# Mutating a nanobody against a RelE/StbE family toxin

The target is a type II toxin-antitoxin system mRNA interferase toxin of the RelE/StbE family, from Candidatus Uhrbacteria.

Target sequence, possibly a single domain: MMSVLQFTQHALNDLEVIPKNIAQRIVLKLEFYLSTNNPMRFAKALSGPLQGFSRFRIGDYRVIFEQNASGKIVIYTILRIKHRREIYE

Starting nanobody, numbered sequentially rather than by an antibody scheme: QVQLVESGGGVVQAGGSLRLSCAASGSISRLSVSAWYRQAPGNVRRLVAAISNLGDDINYEDSVRGRFTISRDNAENTVSLQMNSLKPEDTAIYYCNVRLIRSYGRPSRQSWGQGTQVTVSS

Backbone model:
């Protein structure tokens, strides 16, 4: 099973306003999680309006994502990357 | 693109040790995740161990924890897997993998080695 990381335009825009060194470490941590046999062990399911999405916690940031299987590939689509105080926008 | 060459596979008795090495053609000291995966016949390829180059994050599959050690040598541009206390169930093709992180928002570039056979006899 191969895991692939991709970003929406909103998530790319979120990364651009984060300090470069922090953004690099966020992306590195995401790729590290995806290298594992079960990346979802590092995630929590979201509830309420965000039911069906999940999030990773990386430092002070929350990474909102969804996963979808396509054949032998599991795609992790990053939707938003927000500081913990901004998570309910 | 990074090319990966594995070495160190072979046949060994149960309880024995092997050290796998993976040499990269380009630097792996940039933002990267290096890993060893294995695939036994009829099974999917599964992570054995992973190591990030910046965060000191290391992950082991539960069945190898305490027996296998992944390490990086940035000067030699290599990733190694020391495998101790080998068991017949460790028999598999072992693959080196590097996920090299490119500019923000672009998919990481993955490189795979050709694989090296490890056979543990009882």
């Amino acid at each position: 099973m191969m895991s692939v990381l991709q970003f929406t335009q909103h998530a790319l825009n979120d990364l651009e306003v984060i300090p470069k060194n922090i953004a690099q470490r966020i992306v590195l941590k995401l790729e590290f999680y995806l290298s594992t046999n079960n990346p979802m062990r590092f995630a929590k399911a979201l509830s309420g309006p965000l039911q069906g999405f999940s999030r990773f916690r990386i430092g002070d940031y929350r990474v909102i994502f969804e996963q979808n299987a396509s054949g032998k590939i599991v795609i992790y689509t990053i939707l938003r990357i927000k500081h913990r105080r901004e998570i309910y926008e | 693109q990074v090319q990966l060459v594995e070495s160190g596979g072979g046949v060994v008795q149960a309880g024995g040790s092997l050290r796998l090495s993976c040499a990269a053609s380009g630097s792996i000291s940039r933002l990267s995740v290096s890993a060893w995966y294995r695939q036994a016949p009829g099974n999917v390829r599964r992570l054995v161990a992973a190591i990030s180059n910046l965060g000191d994050d290391i992950n082991y599959e539960d069945s190898v924890r305490g027996r296998f050690t992944i390490s990086r040598d940035n000067a030699e541009n290599t990733v190694s897997l020391q495998m101790n206390s080998l068991k017949p169930e460790d028999t598999a093709i072992y693959y080196c993998n590097v996920r090299l992180i490119r500019s923000y928002g672009r998919p990481s570039r993955q490189s795979w080695g050709q694989g090296t056979q490890v056979t543990v006899s009882s």

All structures and binding effects here are predictions, made by modelling each interface and scoring it, and none has been measured.

1. D57E, in CDR2, is inferior to the starting design by the score. The binder's Asp57 forms a salt bridge with the target's Lys29 and rests against its Phe32, and glutamate does both as well. The contacts therefore don't explain the drop, though a longer, more flexible side chain may cost more to hold in place.

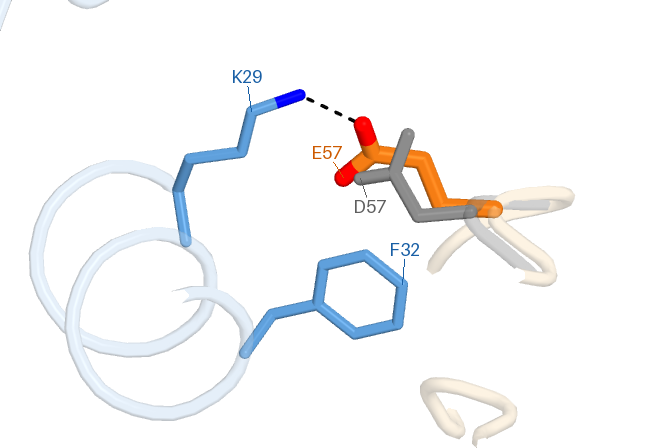
D57E beside the target's Lys29 and Phe32, with the old side chain in gray, the new one in orange and target residues in blue. Only one of the repeated predictions is pictured each time, with dashes for its possible hydrogen bonds; the text counts only contacts that most of the models share.

2. I101L, in CDR3, also scores as inferior. The binder's Ile101 lies against Val27, Leu28 and Glu31 on a target helix, whereas leucine keeps only Val27. The binder's Leu31 also loses touch with the target's Gln24. These two side chains are equal in size and similarly hydrophobic, so the position of the branch seems to matter.

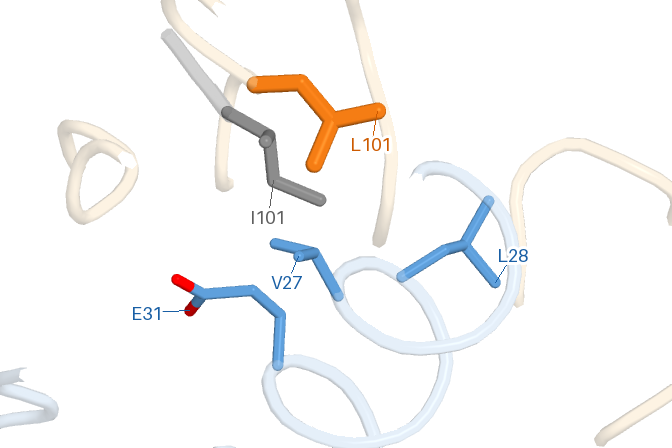
I101L with the target's Val27, Leu28 and Glu31.

3. L31E+N59S+S108D is far inferior by the score, and the model cannot place it on the target with confidence. In the starting design, Leu31 of CDR1 touches the target's Gln24, Asn59 of CDR2 meets its Phe32 and Thr36, and Ser108 of CDR3 hydrogen-bonds to its Glu31. An aspartate could repel that glutamate, but the three mutations cannot be judged separately.

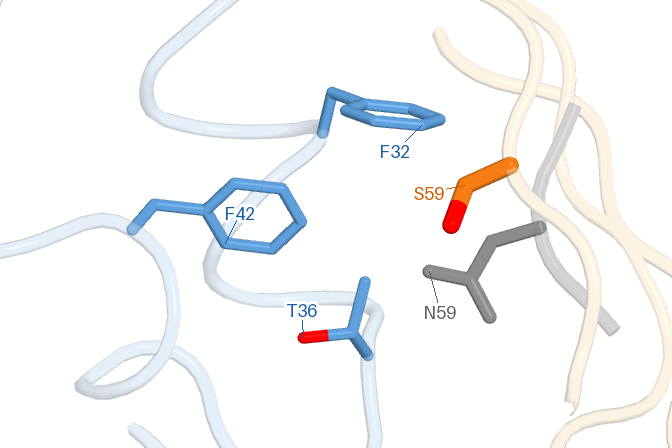
N59S with the target's Phe32, Thr36 and Phe42.

4. With I101F, the variant is far inferior to the starting design and has no reliable binding pose. Phenylalanine is hydrophobic like isoleucine, but its rigid ring probably fits poorly in the space beside the target's Val27, Leu28 and Glu31.

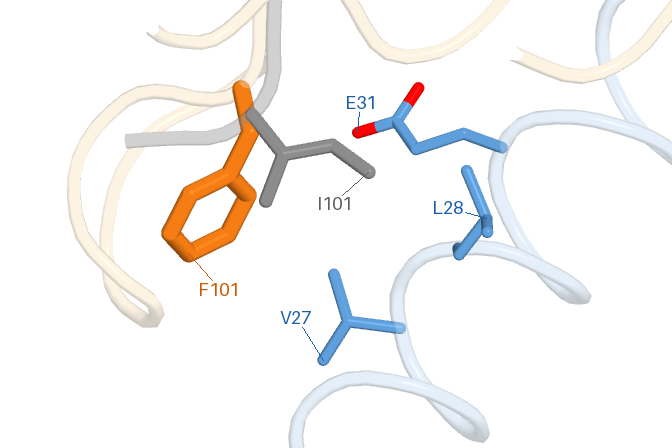
I101F with the target's Val27, Leu28 and Glu31.

5. G105S, in CDR3, is superior by the score and becomes the best design so far. The glycine only grazes the target's Phe7, Leu12 and Leu15, and serine grazes just Leu12. The gains are nearby: the binder's Pro107 now meets the target's Val4, and its Gln110 hydrogen-bonds to the backbone of the target's Ser3, although its Asn59 leaves the target's Thr36. Serine allows fewer backbone shapes than glycine and may steady the loop against the target's first strand.

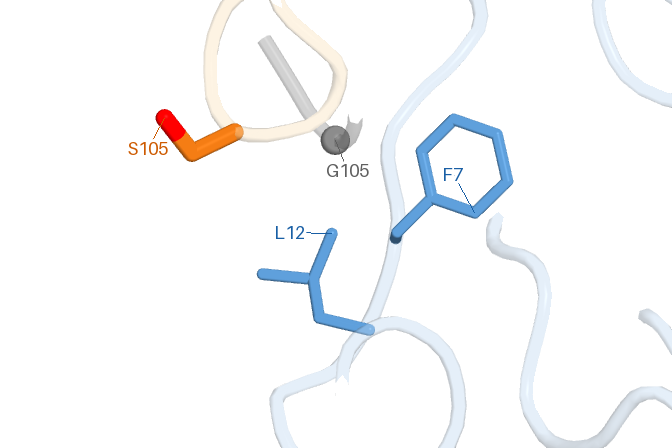
G105S near the target's Phe7 and Leu12.

6. A50V+I58F+R99I is far inferior to the G105S design. Binder positions 50 and 58 keep their contacts with the target's Phe32, the latter still faint. Arg99 in CDR3, however, had a salt bridge with the target's Glu31 and hydrogen bonds to the backbone of its Ser3 and Leu34, none of which isoleucine can make. The framework's Tyr37 and Leu47 also lose their hydrogen bonds to the target's Ser35 and Asn37. Removing the arginine is a plausible cause, though it is not tested alone.

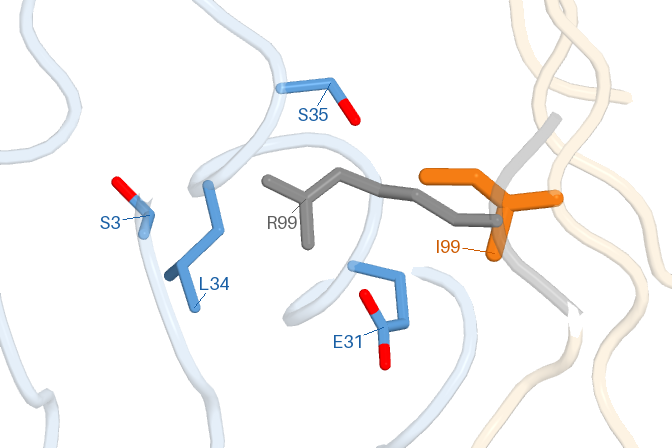
R99I with the target's Ser3, Glu31, Leu34 and Ser35.

7. The score rates I101V inferior to the best design so far. Valine branches like isoleucine but is one carbon shorter, and it reaches the target's Val27 while missing Leu28 and Glu31. The binder's Pro107 also slips off the target's Val4. The site appears to need isoleucine's length as well as its branching.

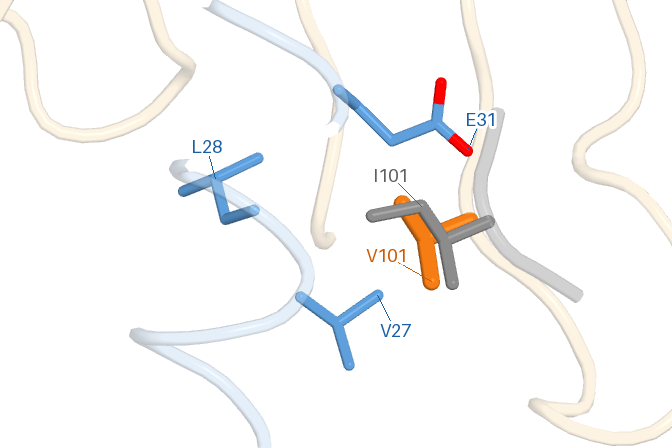
I101V with the target's Val27, Leu28 and Glu31.

8. P107N, in CDR3, proves far inferior by the score. Proline sat against the target's Val4, while asparagine only brushes its Leu5 and Gln6. The binder's Arg106 and Ser108 gain backbone hydrogen bonds to the target's Phe7 and Leu5, respectively, but Ser108 gives up its bond to the target's Glu31. The new bonds apparently fail to make up for that loss and for proline's stiff, nonpolar ring.

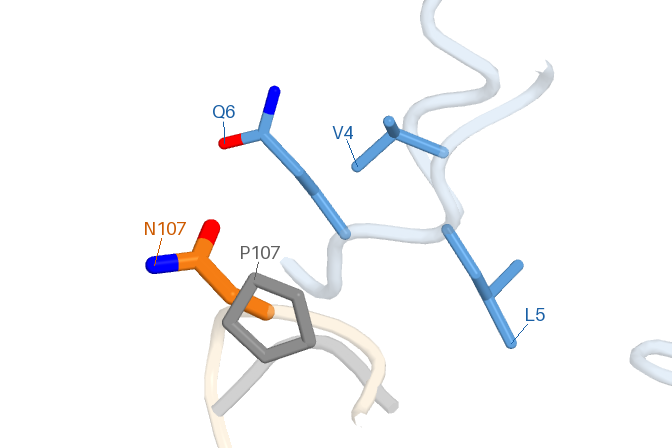
P107N beside the target's Val4, Leu5 and Gln6.

9. S32R, in CDR1, scores about level with the best design so far and is not kept. Serine and arginine both make only glancing contact with the target's Leu28, so the added charge has no evident partner. Elsewhere, the binder's Asn59 regains the target's Thr36, and its Gln110 loses the bond to the target's Ser3.

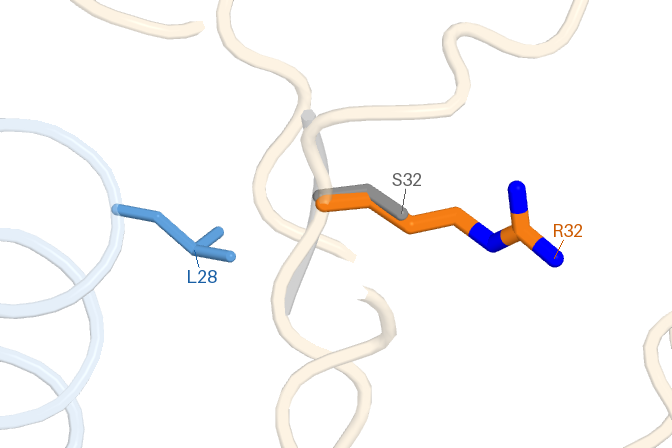
S32R near the target's Leu28.

10. I58V, in CDR2, leaves the score essentially unchanged and is also set aside. Either side chain just skims the target's Phe32, and no other contact changes. The same one-carbon trim that hurts at binder position 101 seems to matter little at the margin of the interface.

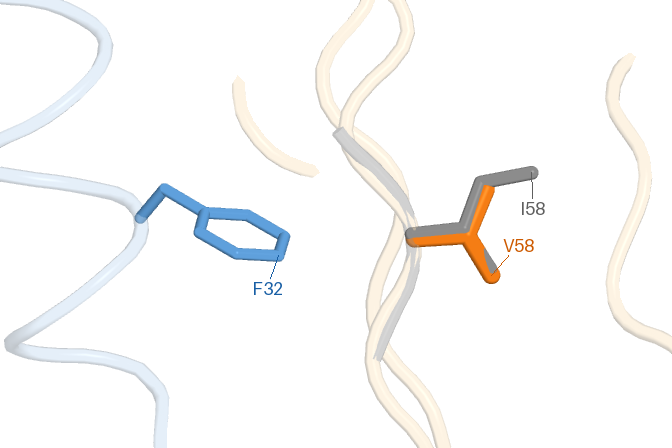
I58V near the target's Phe32.

11. I101K is far inferior by the score. Of isoleucine's three target partners, lysine keeps only Val27, and it forms no salt bridge with the nearby Glu31. The binder's Gln110 also loses its hydrogen bond to the target's Ser3. An unpaired charge on a largely nonpolar patch probably adds to the cost of the poorer fit.

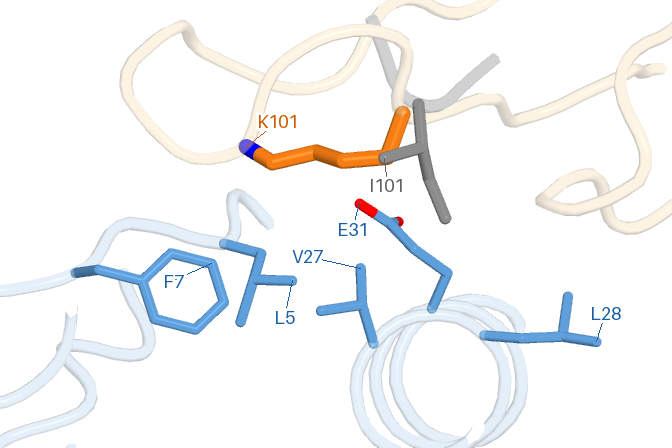
I101K with the target's Leu5, Phe7, Val27, Leu28 and Glu31.

12. D57V gives a far inferior variant, for which the model finds no dependable pose. Valine might suit the target's Phe32, but it cannot replace the salt bridge to its Lys29. Together with the milder setback from D57E, this suggests that the position needs a negative charge, preferably on a short side chain.

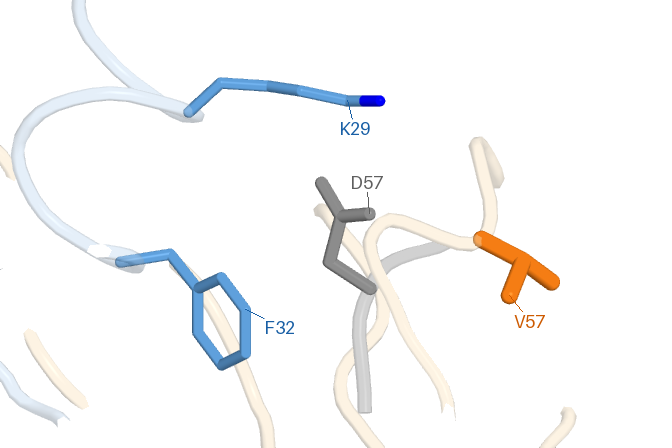
D57V with the target's Lys29 and Phe32.

13. By the score, S105V is far inferior to the best design so far. Like serine, valine hardly reaches the target's Leu12. The binder's Gln110 loses its bond to the target's Ser3, while its Asn59 and Ser108 gain contact with the target's Thr36 and Glu31. These small shifts don't account for so large a drop. Perhaps the loop benefits from a small side chain here but cannot accommodate a branched one.

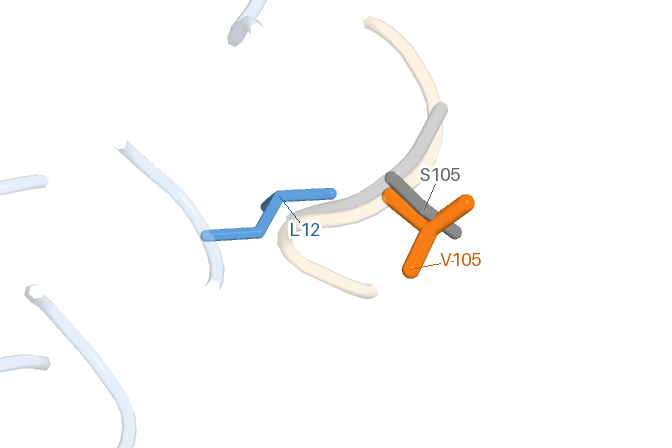
S105V near the target's Leu12.

14. L31Y+I101W+S108D comes out far inferior, with no trustworthy placement on the target. It puts large rings where the binder's Leu31 met the target's Gln24 and its Ile101 met Val27, Leu28 and Glu31. It also swaps the serine that bonds to the target's Glu31 for a like-charged aspartate. Crowding would agree with the I101F result, but any of the three mutations could contribute.

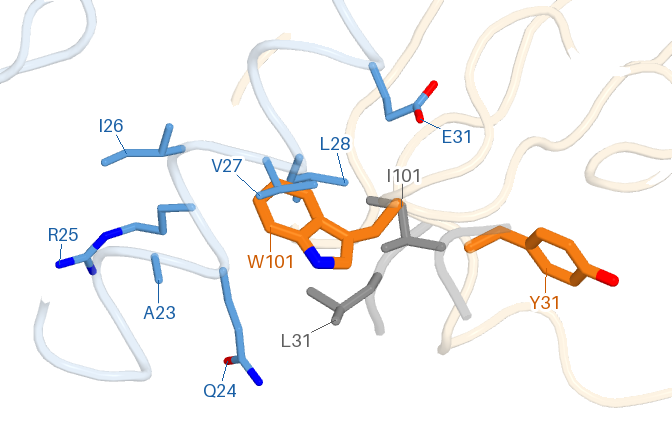
I101W and L31Y, laid onto the earlier design's pose, beside the target's helix from Ala23 to Glu31.

15. S52N, in CDR2, is superior by the score and joins G105S in the best design so far. Asparagine lies against the target's Leu28, as serine did, and the only new contact is in CDR3, between the binder's Tyr104 and the target's Phe7. The slightly larger residue may seat the nanobody better, but its own contacts don't reveal why.

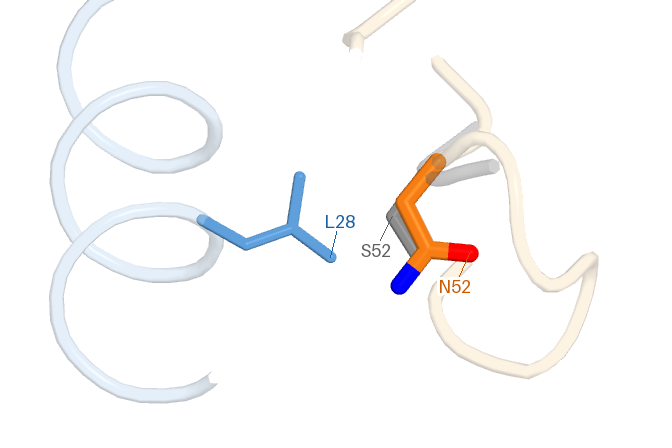
S52N beside the target's Leu28.

16. G55L, in CDR2, scores as far inferior to this new best. The glycine had no consistent target contact, and leucine reaches the target's Arg25. Other contacts are added too, including the binder's Asn52 with the target's Phe32. But the binder's Asp56 loses a salt bridge to Arg25, its Asp57 no longer lies snugly against the target's Lys29, and its Tyr104 leaves the target's Phe7. Fitting leucine here, next to the binder's Leu54, may disturb the loop.

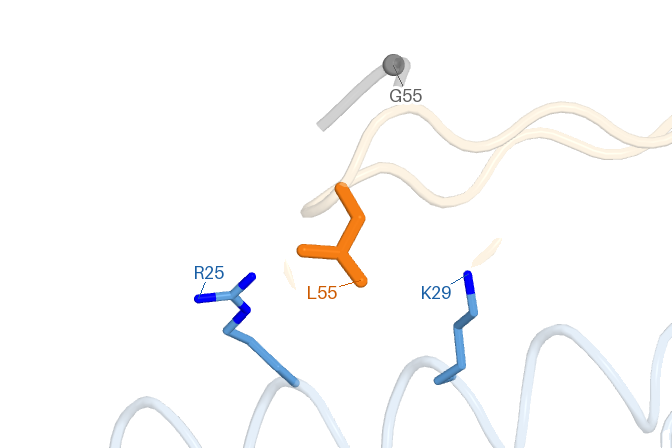
G55L with the target's Arg25 and Lys29, shown with the old binder laid onto the new pose.

17. V33I+L54G+G55L is superior by the score, and all three mutations are carried forward. In CDR1, Ile33 keeps valine's contacts with the target's Glu31 and Phe32. In CDR2, Gly54 gives up leucine's contact with the target's Arg25, while Leu55 now spans its Arg25, Leu28 and Lys29. The binder's Asn52 again gains Phe32, and its Asp56 again loses the salt bridge to Arg25. Since G55L alone does badly, it depends on one or both companions. Glycine at 54 may give leucine room to settle on the helix, though V33I could also contribute.

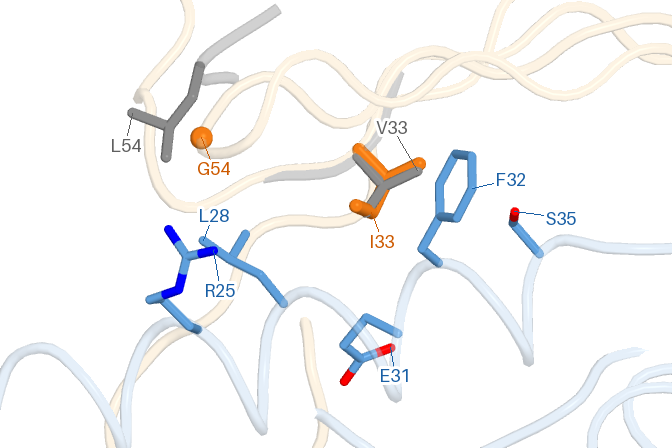
V33I and L54G with the target's Arg25, Leu28, Glu31, Phe32 and Ser35.

18. L55I+I58P+Y104Q is far inferior by the score, and its binding pose is uncertain. It reshapes the leucine that covered the target's Arg25, Leu28 and Lys29, puts a backbone-restricting proline into CDR2, and removes the CDR3 ring that lay against the target's Phe7, Leu15 and Val27. Glutamine seems a poor match for that hydrophobic patch, but its effect cannot be separated from the others.

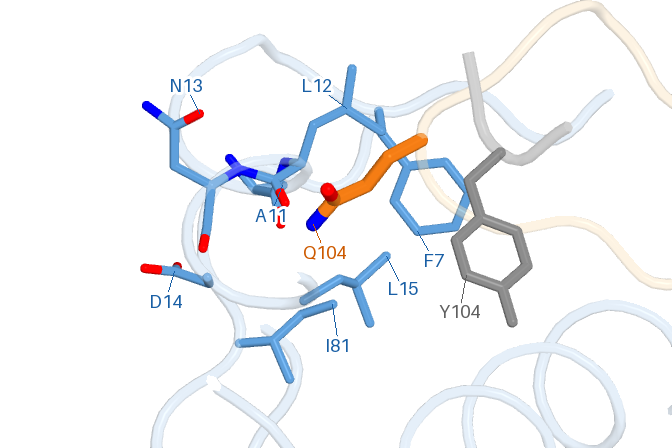
Y104Q, laid onto the earlier design's pose, with target residues including Phe7, Leu12 and Leu15.

The best design overall is variant 17, which carries V33I+S52N+L54G+G55L+G105S. It is far superior to the starting nanobody by the score, and its interface is predicted with confidence.

Final sequence: QVQLVESGGGVVQAGGSLRLSCAASGSISRLSISAWYRQAPGNVRRLVAAINNGLDDINYEDSVRGRFTISRDNAENTVSLQMNSLKPEDTAIYYCNVRLIRSYSRPSRQSWGQGTQVTVSS

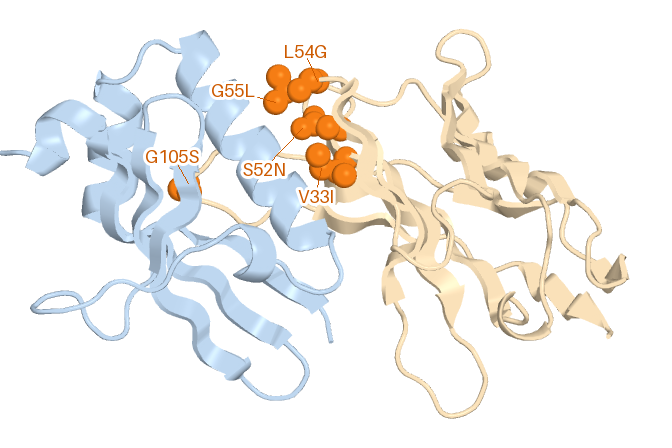
The final complex, with the target in pale blue, the binder in pale orange and the side chains that differ from the start as orange spheres.

The predictions favor a binder that covers the target's helix from Gln24 to Ser35 with closely fitted side chains. Binder position 101 prefers isoleucine, against the target's Val27, Leu28 and Glu31, over every alternative tried. In CDR2, asparagine is favored over serine at 52, and leucine at 55 is favored only in the company of Gly54 and Ile33. The binder's Ile33, Ala50, Asn52 and Asn59 gather around the target's Phe32, while its Tyr104 covers the target's nonpolar Phe7, Leu15 and Val27.

Polar contacts complete the modelled interface. The binder's Asp57 pairs with the target's Lys29, where the short acid does best. Its Arg99 and Ser108 engage the target's Glu31, and the framework's Tyr37 and Leu47 hydrogen-bond to the target's Ser35 and Asn37. These four look worth preserving, although none is mutated alone. CDR3 also does best with serine at 105 and proline at 107, which probably shape the loop.

On the binder, the predictions argue against rings or positive charge at 101, losing the acid at 57, valine at 105 and asparagine at 107. The single substitutions tried at the marginal positions 32 and 58 make little difference. New contacts alone are no guarantee of better predicted binding, especially when a loop gives up established ones to make them.